Side-chain swaps in a minibinder against a DUF5753 protein

The target was a DUF5753 domain-containing protein from the Terrabacteria group: MASLSSLFVAGPGGVMTDEVGVVTGDLELCTELSDDGKLRASVRYEGAEEWYAITGAACSLADPRDHEPVHSLLLALLNRPDG

The starting binder was a helical minibinder of 94 residues: SKEEKEKKREAWKEWNELLSEALELVLEFRRKKNVDELSDEDVEEFKDYLEEVLKKMMKVFGSLSGDENFEEQYEEVQEEAWEAIEKILKNRES

Backbone model:
Amino acid sequence: MASLSSLFVAGPGGVMTDEVGVVTGDLELCTELSDDGKLRASVRYEGAEEWYAITGAACSLADPRDHEPVHSLLLALLNRPDG
Amino acid sequence: SKEEKEKKREAWKEWNELLSEALELVLEFRRKKNVDELSDEDVEEFKDYLEEVLKKMMKVFGSLSGDENFEEQYEEVQEEAWEAIEKILKNRES
């Protein structure tokens, strides 16, 4: 099991999660890759303890070396590029 | 407003579906390249289709943000997304 995490800022639309719906603001993305190659993505409010699963972000990786760039791809798509 | 929240929820649902599709396309391409199942034409069709999915995602993202600078946001997000995608493609050659 490997994990990566990064801080980011969601835009006004936020990030849709399974547990609580949309979360916004200063967030932390965590992606976890299990030994069977399944990747799961979660978000939490920066500094909080509770994680929420990002709706639609689960996938399977054939090569664990893809974990880091898939994490970066999710950041690029979720992070709002505002000034 | 209740109607604005419902509209944003529907937009997020569409965005999540497109996110899932983009991930599946990239990872499927990665798997096929790993087993040498791709012709040059297949690679071009993949890139064209992925580009369309990313464009749709950015259109929905602009709608969620309410930001009239959509085209500038699109170019910036697309560049970062493609850099990540190229890393995935390069990892297959280690």

The site centered on a target helix bearing Pro69, Val70, Leu73, Leu74 and Leu77. Toward one end lay the target's charged Asp63, Arg65 and Asp66, and toward the other its Arg80, Pro81 and a glycine-rich loop around Pro12. The binder met this surface mainly with its first and third helices. All structures and outcomes here were computed, and none was measured in an experiment.

The first design put leucine in place of Asn91, near the end of the binder's third helix. For this variant, binding to the target probably stayed about the same. The asparagine had rested against the target's Arg65 and hydrogen-bonded to its backbone. Leucine, whose side chain cannot make that bond, lay against target Asp66 instead, so the bond seemed dispensable here. The starting design remained the running best.

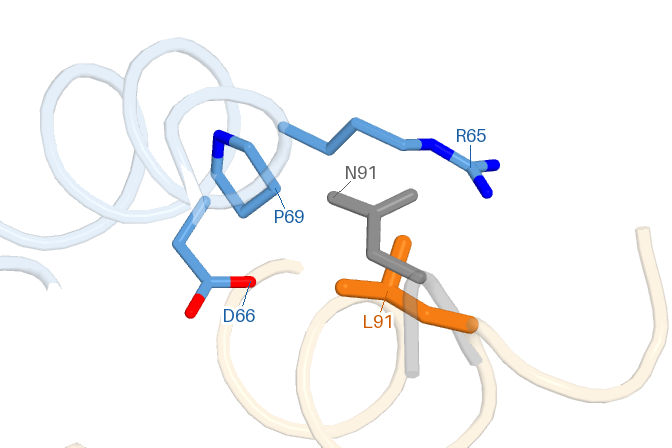
Leucine (orange) in place of Asn91 (gray), with target Arg65, Asp66 and Pro69 in blue. These views use one predicted model apiece and draw its polar contacts as dashes; the text follows the consensus of the predictions, so the two can differ.

With alanine in place of Leu23 and aspartate in place of Ser65, the binder was predicted to engage the target far less strongly than the running best did. Leu23, in the first helix, had covered target Ala57 and Leu74, while Ser65, in the second, had only grazed target Pro12 and Arg80. No reliable pose emerged. Lost hydrophobic bulk was a plausible cause, though either swap could have contributed, and both were dropped.

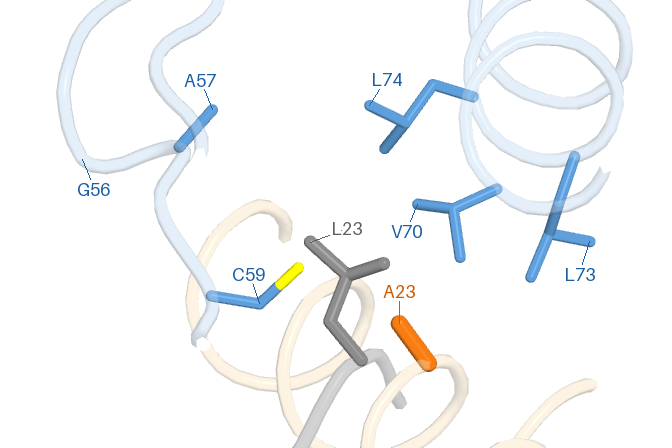
Alanine in place of Leu23, with target Ala57, Leu73 and Leu74.

With phenylalanine in place of Leu54 and leucine in place of Ala84, modelled binding was far worse. Leu54, in the second helix, had scarcely reached target Leu77, whereas Ala84, in the third, had sat against target Ser72 and Leu73. Both swaps added bulk, so crowding may explain why the binder could no longer be placed with confidence. Neither was kept.

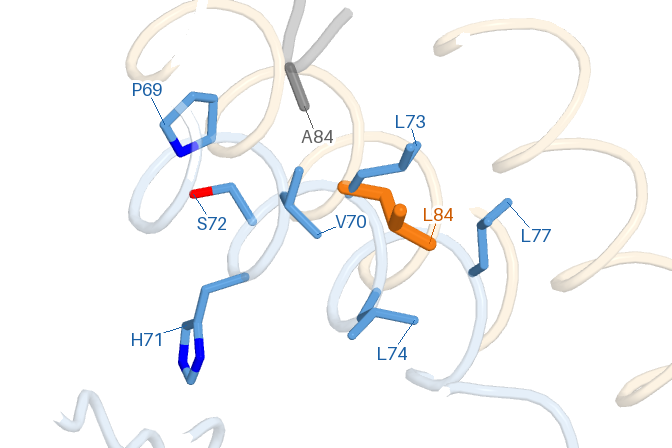
Leucine in place of Ala84, overlaid on the earlier pose beside target Ser72 and Leu73.

For the design with lysine in place of Arg31, binding probably persisted much as before. The first-helix arginine had touched target Ala62, and lysine kept the charge but found no lasting partner. Elsewhere, binder Phe61 and Val77 picked up target Gly11 and Leu77, respectively. The swap was not carried forward.

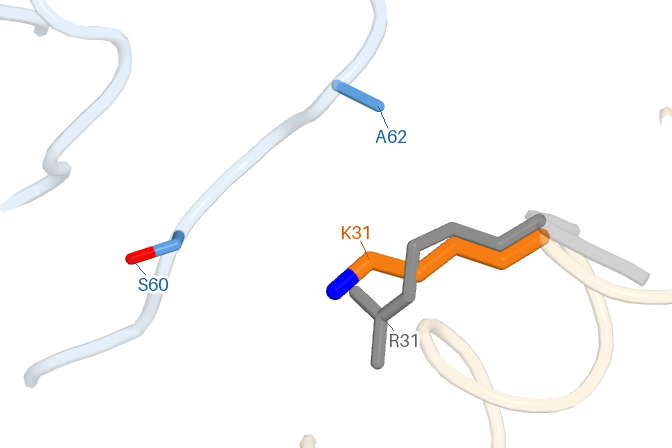
Lysine in place of Arg31, with target Ser60 and Ala62.

A binder with glutamine in place of Glu76 and tyrosine in place of Glu80 was expected to engage about as strongly as the running best. Along the third helix, position 76 loosened its contact with target Pro81, and position 80 still only brushed target Ala76. Binder Asn16 gained a hydrogen bond to the backbone of target Gly56, with no evident net benefit. The running best stood.

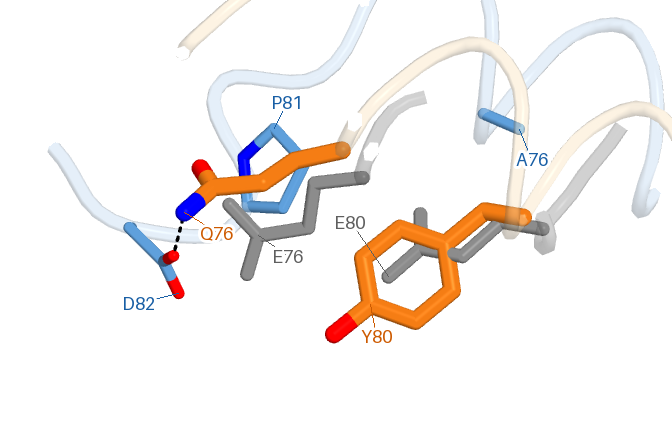
Glutamine in place of Glu76 and tyrosine in place of Glu80, with target Ala76 and Pro81.

With lysine in place of Leu19, predicted binding was far worse. This first-helix leucine had nestled against target Gly56, Ala57 and Leu74, and the variant had no dependable pose. Burying a charge without a partner is costly, which likely made lysine a poor match for this nonpolar patch. Leucine stayed.

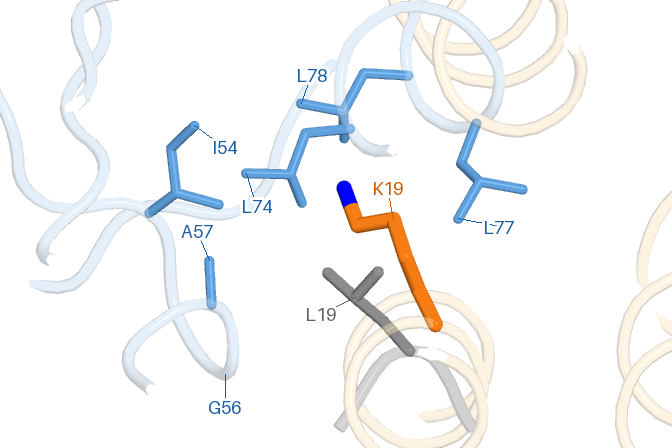
Lysine in place of Leu19, overlaid on the earlier pose beside target Gly56, Ala57 and Leu74.

For the design with tryptophan in place of Leu27, binding probably deteriorated sharply. Leu27, farther along the first helix, had fitted against target Cys59 and Leu61. No convincing complex formed with tryptophan, suggesting that its rigid double ring, although hydrophobic, was too large for the space. The swap was discarded.

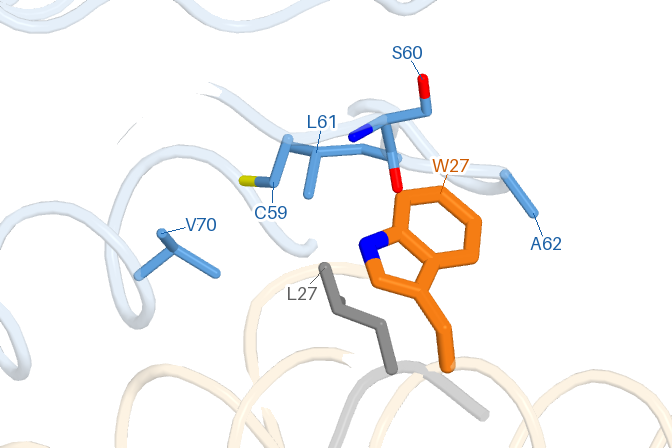
Tryptophan in place of Leu27, overlaid on the earlier pose beside target Cys59 and Leu61.

Carrying lysine in place of Ser20 and valine in place of Ile88, the binder was predicted to engage less strongly than the running best. Position 20 stayed at the fringe, near target Gly56. In the third helix, the shorter valine held target Pro69 but lost Val70. Binder Leu23 and Leu27 also rearranged their contacts, and binder Ala84 left target Ser72. Thinner packing at 88 may have mattered, but the swaps were not separated, and neither was retained.

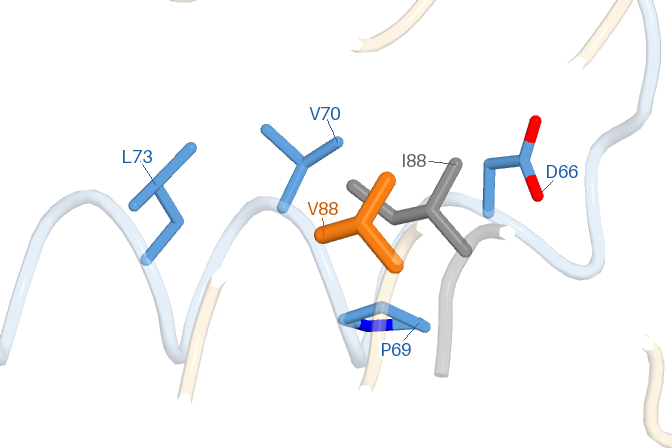
Valine in place of Ile88, with target Pro69 and Val70.

With phenylalanine in place of Ile88, computed binding was worse. The ring still reached target Pro69 and Val70, but the neighboring binder residues Ala84 and Lys87 lost target Ser72 and Pro69, respectively. Together with the valine design, this suggested a position sensitive to shape, where isoleucine fitted better than a smaller or larger side chain. Isoleucine was kept.

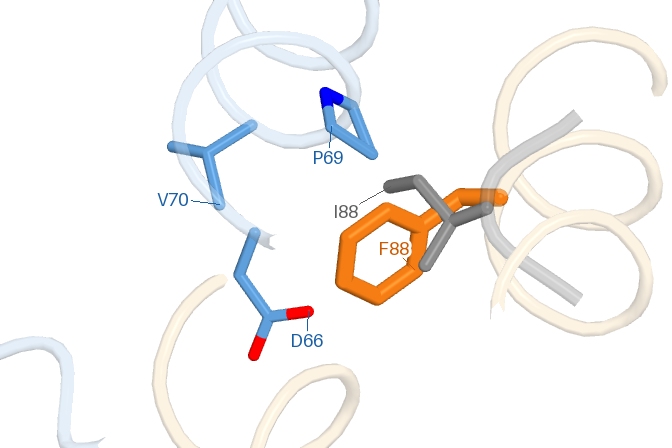
Phenylalanine in place of Ile88, with the old binder overlaid on the new pose beside target Pro69 and Val70.

For the design with glutamate in place of Lys87 and leucine in place of Asn91, binding probably changed little. Position 87 leaned on target Pro69 with either charge, perhaps through the carbon stem that both side chains share. Leu91 again gave up the hydrogen bond to target Arg65, this time settling against Pro69. Neither swap was adopted.

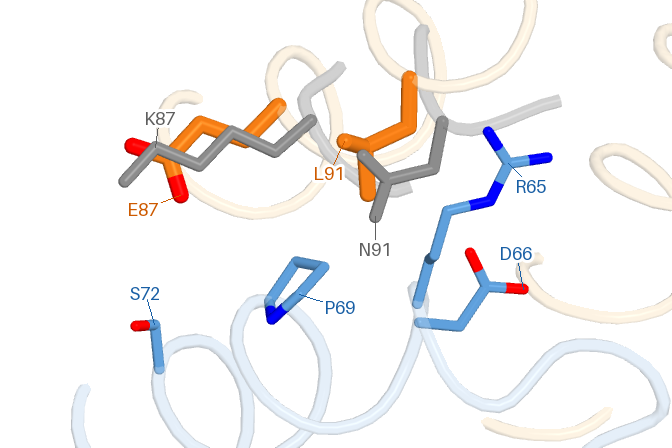
Glutamate in place of Lys87 and leucine in place of Asn91, with target Arg65 and Pro69.

With valine in place of Met58 and isoleucine in place of Leu64, the binder was predicted to engage more strongly than the running best did. Both positions lay in the second helix. Valine lost methionine's faint touch on target Leu77, while isoleucine made firm contact with target Gly13, which leucine had only skimmed. Binder Phe61 reached Gly13 too. Glycine leaves its backbone accessible, so closer packing there may have helped, though neither swap could be credited alone. This design became the running best.

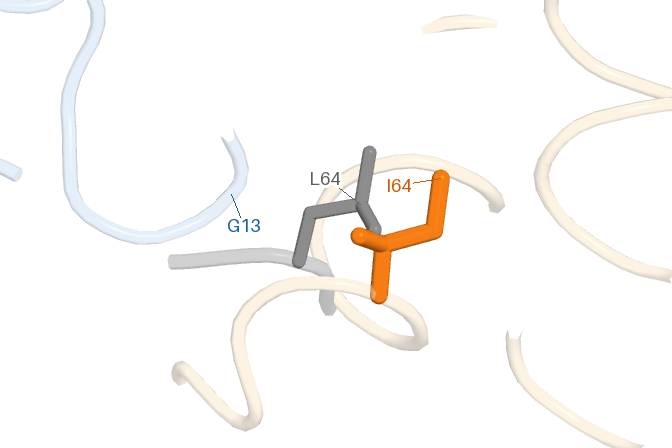
Isoleucine in place of Leu64, with target Gly13.

With proline in place of Ala84, modelled binding was better. Proline kept alanine's contacts with target Ser72 and Leu73 and added Pro69, although binder Met57 lost target Leu77. Proline often disrupts a helix, but its compact ring may have filled a shallow space here, one perhaps too small for the leucine tried earlier. The swap joined the running best.

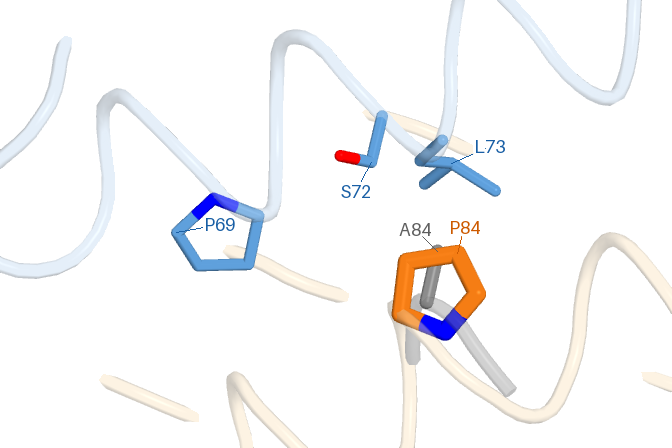
Proline in place of Ala84, with target Pro69, Ser72 and Leu73.

For the design with valine in place of Leu27, binding probably held about steady. Valine still met target Cys59 but no longer reached Leu61. This position apparently tolerated modest trimming much better than enlargement to tryptophan. The running best kept its leucine.

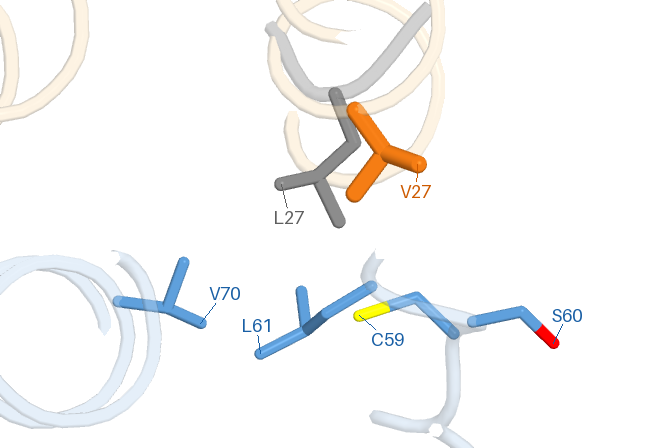
Valine in place of Leu27, with target Cys59 and Leu61.

A binder with alanine in place of Leu23 and isoleucine in place of Leu27 was expected to engage far less strongly than the running best. The two leucines had spanned target Ala57, Leu74, Cys59 and Leu61, and without them no trustworthy pose appeared. Because valine had been tolerated at 27 and both Ala23 designs had fared badly, suspicion fell on the loss of Leu23, although that swap was never tested alone. The pair was dropped.

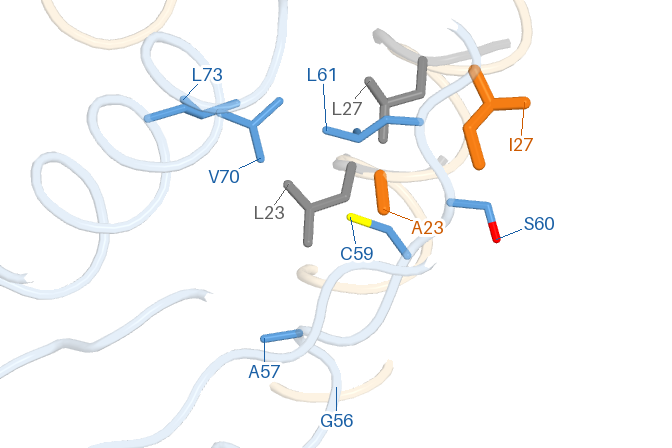
Alanine in place of Leu23 and isoleucine in place of Leu27, overlaid on the earlier pose beside target Ala57, Cys59 and Leu61.

With methionine in place of Arg30 and tyrosine in place of Glu80, predicted binding was better. Arg30, in the first helix, had formed salt bridges with target Asp63 and Asp66, whereas methionine lay against Asp66 and the hydrophobic Val70. Glu80 had by now been contacting target Ala76 and pairing with target Arg80, while tyrosine merely grazed Ala76. The binder shifted, moving its Trp12 from target Gly14, Val15 and Met16 onto Pro12 and Gly13, and bringing its Trp15 against target Gly11. Exposed salt bridges often contribute little, so the new packing may have outweighed their loss. Both swaps entered the running best.

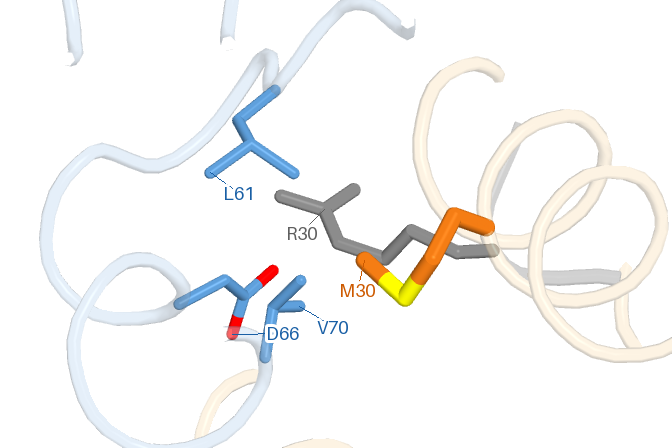
Methionine in place of Arg30, with the old binder overlaid on the new pose beside target Asp66 and Val70.

For the design with tyrosine in place of Phe46, binding probably deteriorated greatly. This second-helix residue had made no lasting contact with the target, and the variant's placement was uncertain, so contacts did not explain the result. The added hydroxyl may have disturbed the binder's own core. Phenylalanine stayed.

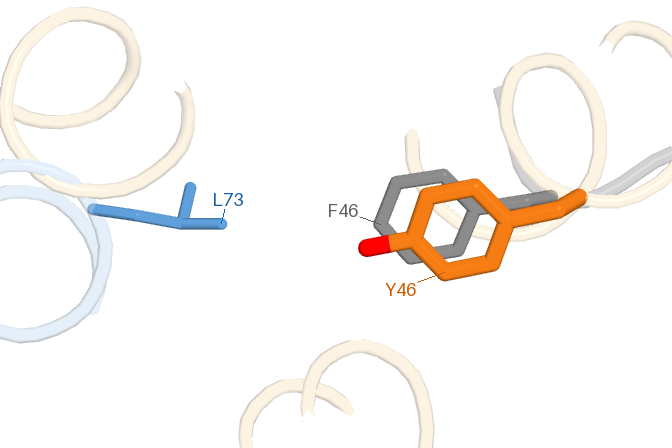
Tyrosine in place of Phe46, overlaid on the earlier pose with target Leu73.

With isoleucine in place of Asn16 and arginine in place of Met30, the binder was predicted to engage less strongly than the running best. Asn16, in the first helix, had hydrogen-bonded to the backbone of target Gly13, whereas isoleucine lay against target Met16 and Thr55. Arginine recovered its salt bridges, and the pose shifted, returning binder Trp12 to its former partners. Either swap could have been responsible, and neither was kept.

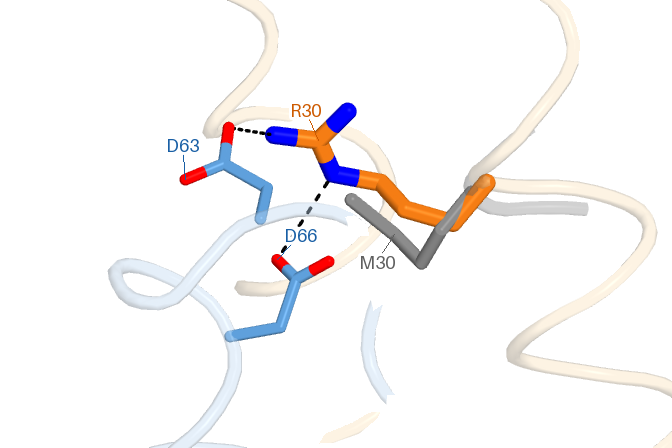
Arginine in place of Met30, with the old binder overlaid on the new pose beside target Asp63 and Asp66.

With arginine in place of Met30 and leucine in place of Asn91, computed binding was far worse. Arginine paired with target Asp63 and Asp66 but also approached the like charge of target Arg65. Leucine forfeited hydrogen bonds to target Arg65 and Asp66. Binder Trp12 slid back again, and binder Trp15 lost target Gly11 and Pro12. Both returns to arginine moved the pose despite the presence of Tyr80, suggesting that Met30 helped hold the newer arrangement. Leu91 had seemed harmless earlier, so any cost from it likely depended on context. These swaps were discarded.

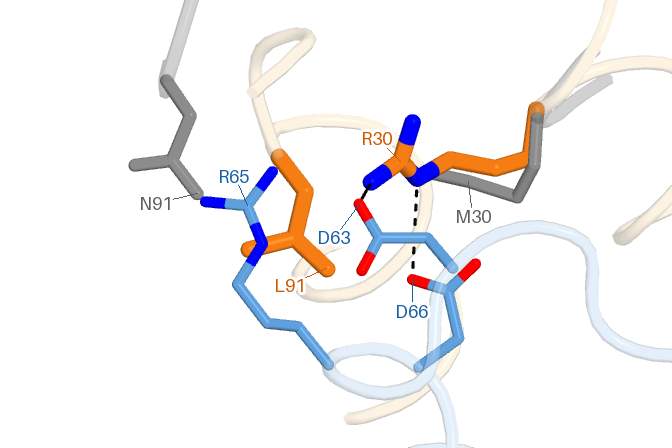
Arginine in place of Met30 and leucine in place of Asn91, with the old binder overlaid on the new pose beside target Asp63, Arg65 and Asp66.

The best design overall carried Met30, Val58, Ile64, Tyr80 and Pro84, and was predicted to bind far better than the start, with a confidently modelled interface: SKEEKEKKREAWKEWNELLSEALELVLEFMRKKNVDELSDEDVEEFKDYLEEVLKKMVKVFGSISGDENFEEQYEEVQEYAWEPIEKILKNRES

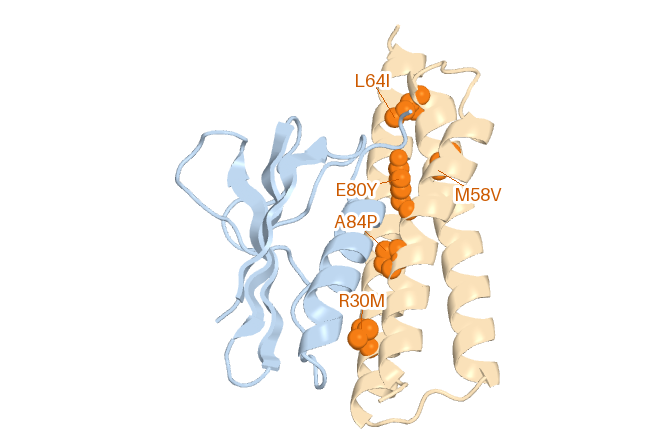
The final complex, with the target pale blue, the binder pale orange and side chains that differ from the start as orange spheres.

Taken together, the predictions favored closely fitted nonpolar side chains along the target's helix. In the final pose, binder Leu19 covered target Leu77 and Leu78, Met30 reached target Val70, and Pro84, Ile85 and Ile88 gathered around target Pro69 and Leu73. Binder Trp12, Trp15, Phe61 and Ile64 supplied aromatic and aliphatic surface for the target's Pro12 loop. Polar binder residues served at the edges, where Asn16, Asn34 and Asn91 hydrogen-bonded to target backbone, Lys33 paired with target Asp63 and Asp66, and Lys87 paired with target Glu68.

Among the binder positions varied, the predictions favored leucine at 19, leucine or valine at 27, proline at 84 and isoleucine at 88. On the weaker evidence of paired swaps, they also favored leucine at 23, methionine over arginine at 30, and valine at 58 together with isoleucine at 64. They disfavored a charged lysine at 19, bulky rings at 27 or 88, and a hydroxyl on the ring at 46.